The target is the phage gp6-like head-tail connector protein.

Target sequence: MTKEQRKAINLIRNYLNKDFTDEYILENFDLAIEQLIDNAKNISNKKTTGVKSMSEGNQSITFESGAEAWTITEDIKLLLPTPYARLF

Starting minibinder sequence: SMSFKERFRRALESPHFRRRLEEKAKERGLSPEEFFESIFRAIVEVLEKRGISEDAVLFEEDPDGESYINFDAKKPDHEKRVLALQEIQEAMQ

Here is the predicted structure of the unmutated complex.
Amino acid sequence: MTKEQRKAINLIRNYLNKDFTDEYILENFDLAIEQLIDNAKNISNKKTTGVKSMSEGNQSITFESGAEAWTITEDIKLLLPTPYARLF
Amino acid sequence: SMSFKERFRRALESPHFRRRLEEKAKERGLSPEEFFESIFRAIVEVLEKRGISEDAVLFEEDPDGESYINFDAKKPDHEKRVLALQEIQEAMQ
């Protein structure tokens, strides 16, 4: 299991709010794990090459304030069940 | 079929759930029934706010005696259900 997979699994476990095992998350939520890792790569790549450019014709690219890698974003939530609420 | 309130009250048949309810009620100076009613009402308020049917509520208990609320995952309105569960979790704290 890679470091990225462990990080994604921990984020998913915290979001779901139930003590699922690593194995259960790997088996049942692999798409969410992959999307989390892909999102983190995309954000890192944008920061590495991410120069705000205003010279590309009629188009400009602006980084959104608050974009963060390793966050359970709405696209990840749609790949997961609803999070559990613990009683007491 | 059993009503939501009856299903929630049956959670009190779990020794772990009953003990925690009694402990929390004592901390707040309430009877266990008063505390149960307050929590039940808080949950119902979230469901009404978000337009979620009480019939969608699922109760789960793991082997260690931990008890959970969730919803049937096959329904639309995923975003409303996520918000509702987070608000319910806040009410349990």
């Amino acid at each position: 299991m890679t470091k990225e997979q462990r990080k994604a699994i921990n984020l998913i476990r915290n979001y779901l709010n139930k003590d699922f095992t690593d194995e259960y998350i790997l088996e049942n939520f692999d798409l969410a794990i992959e999307q989390l890792i892909d999102n983190a790569k995309n954000i890192s790549n944008k920061k590495t090459t991410g120069v705000k450019s205003m010279s590309e014709g009629n188009q400009s690219i602006t980084f959104e304030s608050g974009a963060e890698a390793w966050t359970i974003t709405e696209d990840i939530k749609l790949l997961l069940p609803t999070p559990y609420a613990r009683l007491f | 079929s059993m009503s939501f309130k009856e299903r929630f009250r049956r959670a009190l048949e779990s020794p772990h759930f009953r003990r925690r309810l009694e402990e929390k009620a004592k901390e707040r100076g309430l009877s266990p029934e008063e505390f149960f009613e307050s929590i039940f009402r808080a949950i119902v308020e979230v469901l009404e706010k978000r337009g979620i049917s009480e019939d969608a509520v699922l109760f789960e208990e793991d082997p260690d005696g931990e008890s959970y609320i969730n919803f049937d995952a096959k329904k639309p309105d995923h975003e409303k259900r996520v918000l509702a569960l987070q608000e319910i979790q806040e009410a349990m704290q």

All structures and effects of substitutions described here come from computational prediction, not measurement.

## Candidate 1

In the starting binder, our first reference, Glu66 has no steady partner, Ile69 pairs backbones with target Ala85 and touches target Leu87, and His78 hydrogen-bonds to the backbone of target Lys77. Does Glu66Gln/Ile69Val/His78Arg retain less affinity?

Prediction: No, it holds more and becomes the reference. Arg78 adds hydrogen bonds to the target's Tyr15 and Leu80 backbone, Gln66 bonds to the backbone of target Phe88, and Val69 keeps the old contacts. The added bonds plausibly explain the gain.

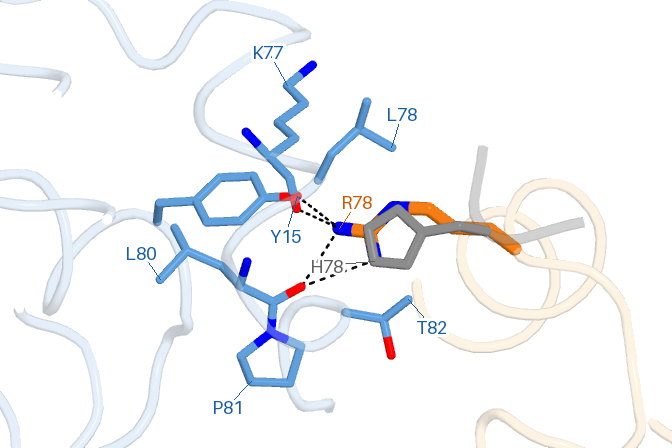
His78Arg near target Tyr15, Lys77 and Leu80, with the old side chain gray, the new one orange and target residues blue. Throughout, dashed lines are the polar contacts of just the one model drawn; the discussion ignores those that don't recur across predictions.

## Candidate 2

Binder Ile43 touches target Leu87, Asn70 hydrogen-bonds to target Thr82, and Arg78 bonds to the target backbone nearby. Does Ile43Leu/Asn70Val/Arg78Glu improve binding?

Prediction: No, it binds far worse, and no reliable complex emerges. Valine cannot make asparagine's side-chain hydrogen bonds, and glutamate probably suits backbone carbonyl oxygens poorly.

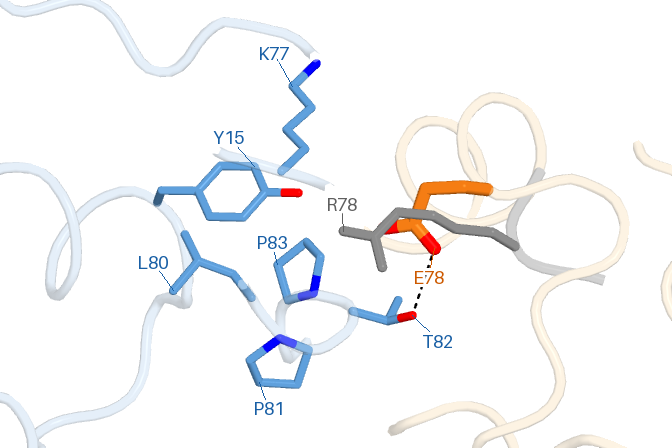
Arg78Glu beside target Tyr15, Lys77, Leu80 and Thr82.

## Candidate 3

Binder Ile39 rests against target Phe88, Val69 meets target Ala85 and Leu87, and Pro76 sits in a loop without a steady partner. Does Ile39Thr/Val69Ile/Pro76Ala match, exceed or fall short of the reference's binding?

Prediction: It exceeds it and is carried forward. Thr39 and Ile69 keep the same partners, Ala76 gains none, and binder Arg78 loses its bond to target Tyr15. These contacts do not explain the improvement.

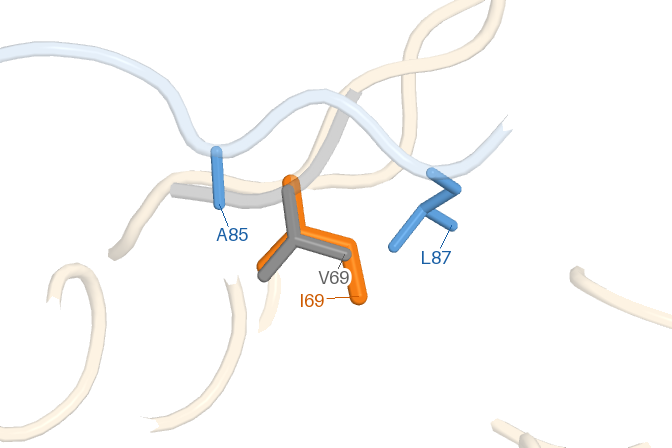
Val69Ile with target Ala85 and Leu87.

## Candidate 4

On the binder's second strand, Tyr68 lies against target Lys18, Tyr84 and Arg86, and Ile69 against target Leu87. Binder Arg78 bonds to the target backbone from the fourth helix. Does Tyr68Glu/Ile69Trp/Arg78Ile make a better or a worse binder?

Prediction: A far worse one, with no dependable placement on the target. Losing an aromatic surface, crowding the strand and removing hydrogen-bond donors could each contribute.

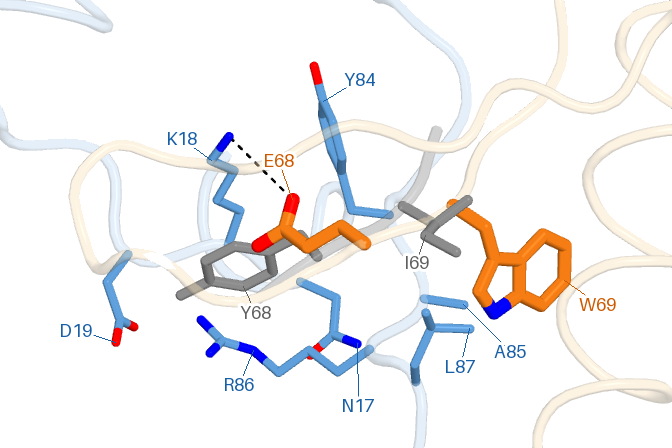
Tyr68Glu/Ile69Trp among target Lys18, Tyr84, Arg86 and Leu87.

## Candidate 5

Binder Phe17 touches target Phe88, while Ile69 and Asn70 hydrogen-bond to target Ala85 and Thr82, respectively. How does Phe17Asp/Ile69Lys/Asn70Phe bind compared with the reference?

Prediction: Much more weakly. Asp17 now meets target Leu87, Lys69 target Tyr84, and Phe70 target Ala85. The hydrogen bonds from positions 69 and 70 vanish, suggesting that the strand slips out of alignment.

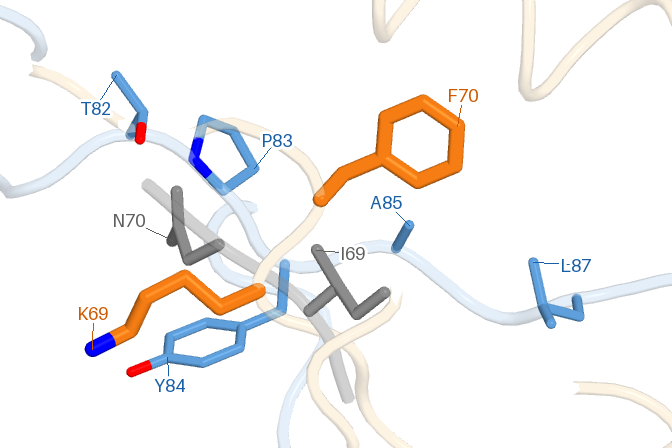
Ile69Lys/Asn70Phe along target Thr82, Tyr84, Ala85 and Leu87.

## Candidate 6

Binder Gln66 now only grazes the target's C-terminal end, while Arg81 and Leu85 lean on target Thr82 from the fourth helix. Does Gln66Trp/Arg81Asn/Leu85Val retain less affinity than the reference?

Prediction: Yes, much less. Trp66 reaches target Arg86 and Phe88, Val85 shifts to target Pro83 through Ala85, and Asn81 scarcely reaches target Thr82. The shorter helix side chains may leave that threonine poorly covered.

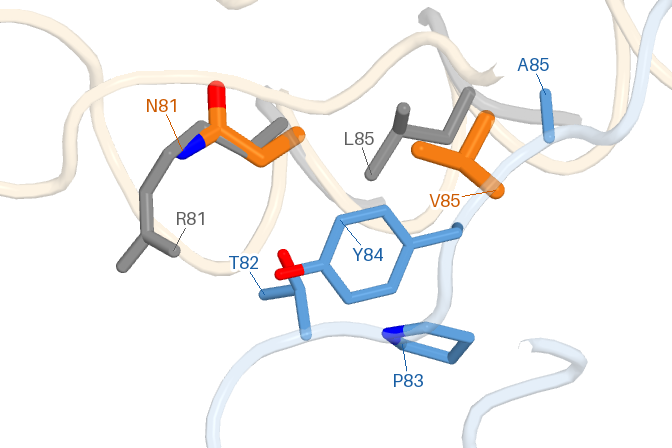
Arg81Asn/Leu85Val beside target Thr82 through Ala85.

## Candidate 7

Binder Phe8 and Ile69 both contact target Leu87, and Arg78 bonds to the backbone of target Lys77 and Leu80. Does Phe8Met/Ile69Trp/Arg78Gln make binding stronger?

Prediction: No, it becomes far weaker, with no convincing bound arrangement. Tryptophan may be too bulky for the paired strand, and glutamine, though able to donate hydrogen bonds, lacks arginine's reach and charge.

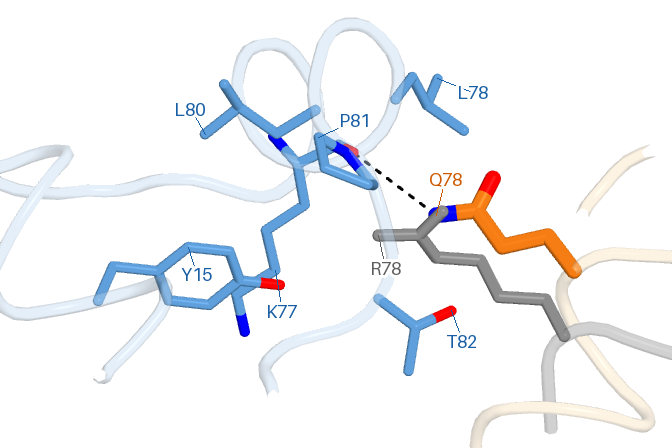
Arg78Gln near target Lys77, Leu80 and Thr82.

## Candidate 8

Binder Ile69 pairs with target Ala85, while Asn70 and Leu85 meet target Thr82. Does Ile69Phe/Asn70Phe/Leu85Lys retain, exceed or fall short of the reference's binding?

Prediction: It falls far short, and the binder's position is uncertain. Adjacent aromatic rings probably crowd the strand while sacrificing asparagine's hydrogen bonds. The lysine's effect cannot be separated from theirs.

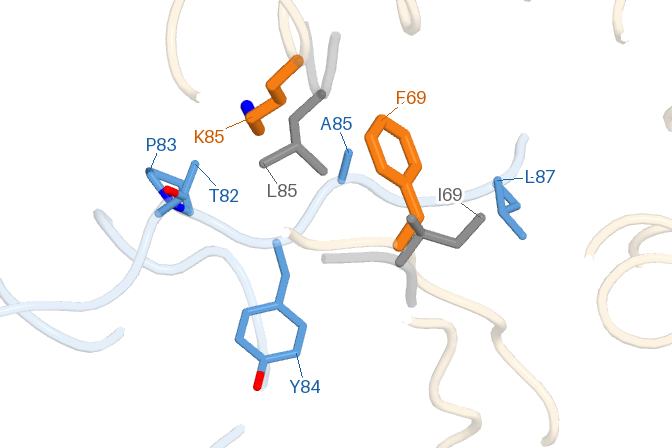
Ile69Phe/Leu85Lys with target Thr82, Ala85 and Leu87.

## Candidate 9

Binder Phe8 touches target Leu87, Ser67 pairs backbones with that same leucine, and Arg78 holds the backbone of target Lys77 and Leu80. Is Phe8Tyr/Ser67Leu/Arg78His a better or a worse binder?

Prediction: A worse one. Leu67 preserves the pairing, but Tyr8 makes only glancing contact and His78 loses arginine's hydrogen bonds. This fits candidate 1 in suggesting that the longer, positive side chain suits this stretch of backbone.

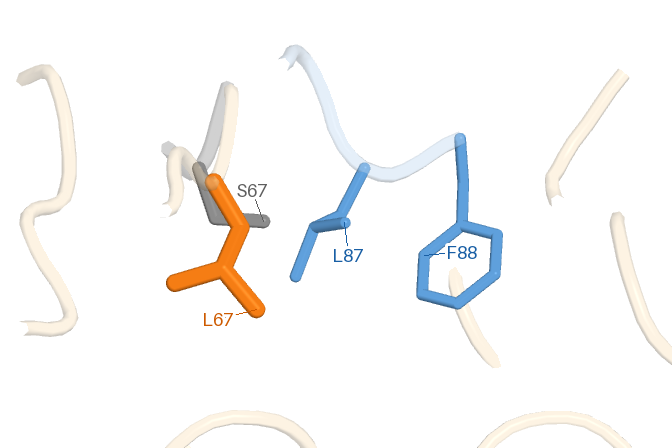
Ser67Leu beside target Leu87 and Phe88.

## Candidate 10

Binder Leu21 contacts target Phe88, Asp62 forms a salt bridge with target Lys18, and Arg78 bonds to the target backbone. How does Leu21Glu/Asp62Ser/Arg78Glu bind relative to the reference?

Prediction: Far more weakly. Glu21 and Ser62 have no lasting partners, and Glu78 only brushes target Thr82. Negative charge is probably a poor match for both the phenyl ring and the backbone carbonyls.

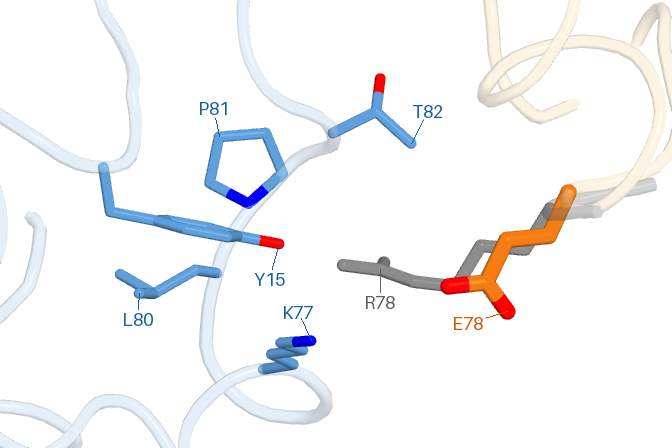
Arg78Glu with target Lys77, Leu80, Pro81 and Thr82.

## Candidate 11

Binder Ser67, Asn70 and Arg78 all make hydrogen bonds, with partners including target Leu87, Thr82 and Lys77, respectively. Does Ser67Thr/Asn70Trp/Arg78Trp retain less affinity than the reference?

Prediction: Yes, far less. Thr67 keeps the backbone pairing. Trp70 rests on target Tyr84 and Trp78 on target Lys77 and Thr82, but neither hydrogen-bonds to the target. Bulk appears to be a poor replacement for well-placed polar groups here.

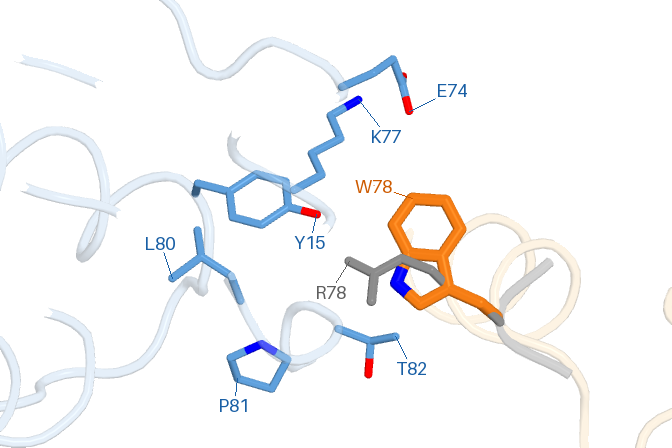
Arg78Trp near target Lys77, Leu80 and Thr82.

## Candidate 12

Binder Phe35 touches target Phe88 from the third helix, Ser67 pairs with target Leu87, and Phe71 has no steady target contact. Does Phe35Leu/Ser67His/Phe71Leu improve binding?

Prediction: Yes, binding goes up, and this becomes the reference. Leu35 still meets target Phe88, His67 keeps the pairing, and Leu71 grazes target Thr82. New hydrogen bonds link binder Tyr68 to target Arg86, binder Arg78 to the backbone of target Pro81, and binder Arg81 to target Thr82. A subtle reseating may outweigh the loss of binder Asp62's salt bridge, though no single substitution can take the credit.

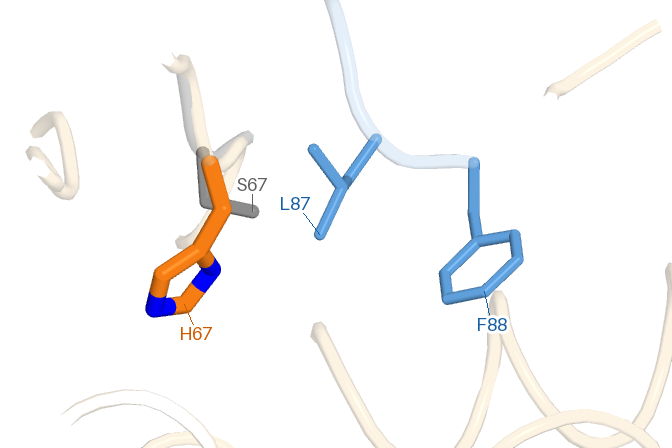
Ser67His next to target Leu87 and Phe88.

## Candidate 13

Binder Ile69, Ile88 and Gln89 all meet target Ala85, and the glutamine also bonds to the target's Asn17 and Arg86 backbone. Does Ile69Leu/Ile88His/Gln89Arg match, exceed or fall short of the reference's binding?

Prediction: It falls far short. Leu69 stays paired, but the binder shifts: His88 meets target Asp75 and Leu78, and Arg89 bonds to target Gln35. Binder Asn70 loses its bonds to target Thr82, so the move probably costs more than it gains.

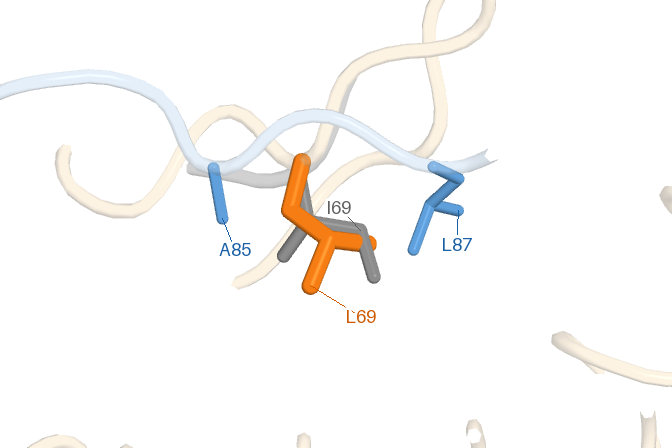
Ile69Leu with target Ala85 and Leu87.

## Candidate 14

Binder Arg20 lies against target Phe88, His67 pairs with target Leu87, and Gln89 bonds to target Asn17 and Arg86. Does Arg20Met/His67Tyr/Gln89Glu give a better or a worse binder?

Prediction: A worse binder. Those contacts all survive, while Tyr67 adds packing against target Leu87 and Glu89 against target Arg86. Binder Phe59 loses touch with target Leu87, but the contacts offer no clear explanation.

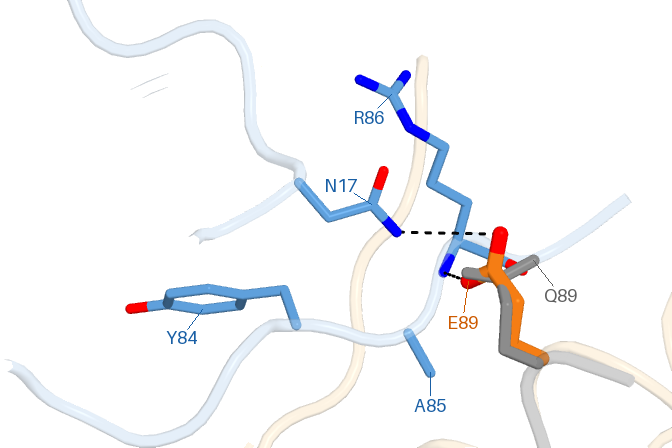
Gln89Glu near target Asn17, Ala85 and Arg86.

## Candidate 15

Binder Leu35 touches target Phe88, Tyr68 hydrogen-bonds to target Asp19 and Arg86, and Ile69 sits against target Leu87. How does Leu35Tyr/Tyr68Trp/Ile69Thr bind compared with the reference?

Prediction: Much more weakly. Tyr35 keeps its partner and Thr69 stays paired, while Trp68 covers the tyrosine's patch without its hydrogen bonds. Losing the tyrosine hydroxyl there and putting polar groups beside hydrophobic target residues may both hurt.

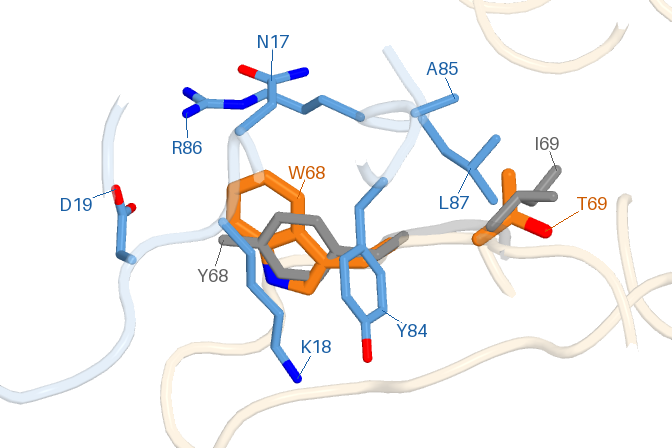
Tyr68Trp/Ile69Thr among target Asp19, Tyr84, Arg86 and Leu87.

## Candidate 16

Binder Leu21 contacts target Phe88, Tyr68 spans target Lys18, Asp19, Tyr84 and Arg86, and Arg78 bonds to the backbone of target Lys77, Leu80 and Pro81. Does Leu21Tyr/Tyr68Gln/Arg78Gly retain less affinity?

Prediction: Yes, far less, and no trustworthy complex forms. Glutamine lacks the ring's broad surface, and glycine removes arginine's side chain and may loosen the helix, so separate anchors probably fail together.

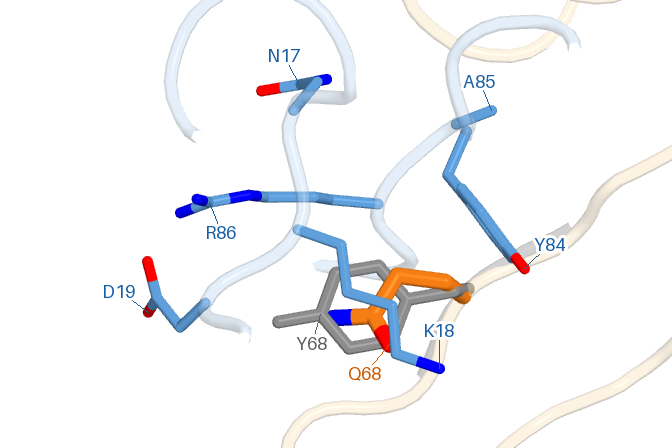
Tyr68Gln beside target Lys18, Asp19, Tyr84 and Arg86.

## Candidate 17

Binder Phe8 and Ile69 contact target Leu87, while Leu85 now only skims target Thr82, Pro83 and Ala85. Does Phe8Tyr/Ile69Val/Leu85Ala strengthen binding?

Prediction: No, it binds worse. Contacts at these positions change little, though binder Arg78 loses its bond to target Pro81. Smaller side chains and an added hydroxyl may weaken hydrophobic packing, but Val69 also appears in the improved candidate 1, so its role is uncertain.

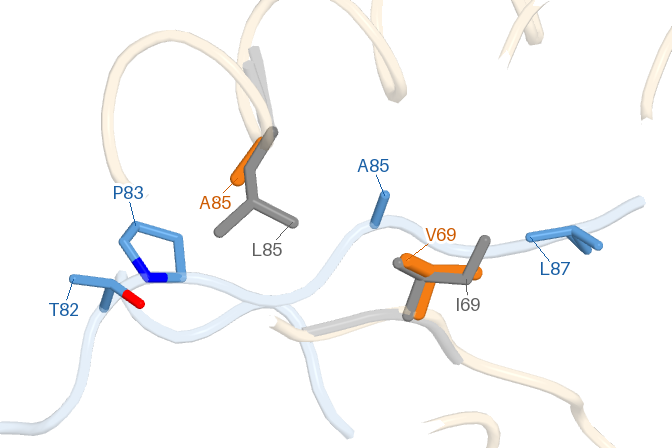
Ile69Val/Leu85Ala with target Thr82, Pro83, Ala85 and Leu87.

## What the predictions favor

Candidate 12 is the best design overall and is predicted to bind far better than the start. It carries Phe35Leu/Ile39Thr/Glu66Gln/Ser67His/Phe71Leu/Pro76Ala/His78Arg, with position 69 back at isoleucine.

Final sequence: SMSFKERFRRALESPHFRRRLEEKAKERGLSPEELFESTFRAIVEVLEKRGISEDAVLFEEDPDGQHYINLDAKKADREKRVLALQEIQEAMQ

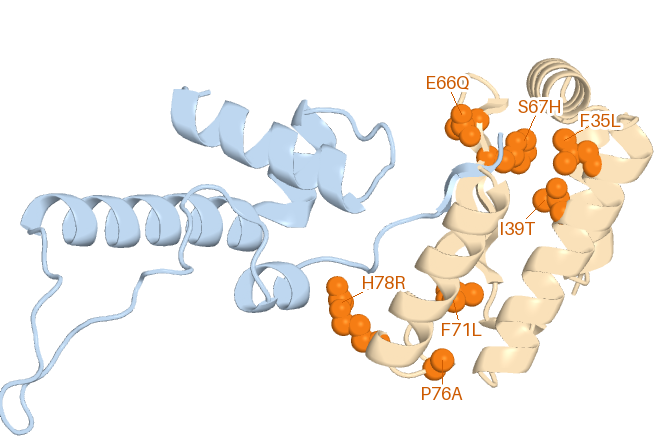
The final complex, with the target pale blue, the binder pale orange and side chains that differ from the start as orange spheres.

Because the substitutions come in groups, preferences at single positions are inferences. The predictions favor a binder strand whose positions 67 and 69 pair with the backbone of target Leu87 and Ala85. Position 69 suits a compact, beta-branched hydrophobic residue, isoleucine or perhaps valine. On either side, binder Tyr68 supplies a ring that also carries a hydrogen-bonding group, and binder Asn70 offers a small amide to target Thr82.

On the binder's fourth helix, they favor a long, positive donor, Arg78, facing the backbone of target Lys77, Leu80 and Pro81, supported by binder Arg81 and Gln89. Target Leu87 and Phe88 suit a largely nonpolar pocket that includes binder Phe8, Phe17, Leu21, Leu35, Phe59 and Met92.

The changes to avoid, by these predictions, are acidic residues in that pocket, aromatic or polar residues at position 69, and replacements that give up the hydrogen bonds of binder Tyr68, Asn70 or Arg78.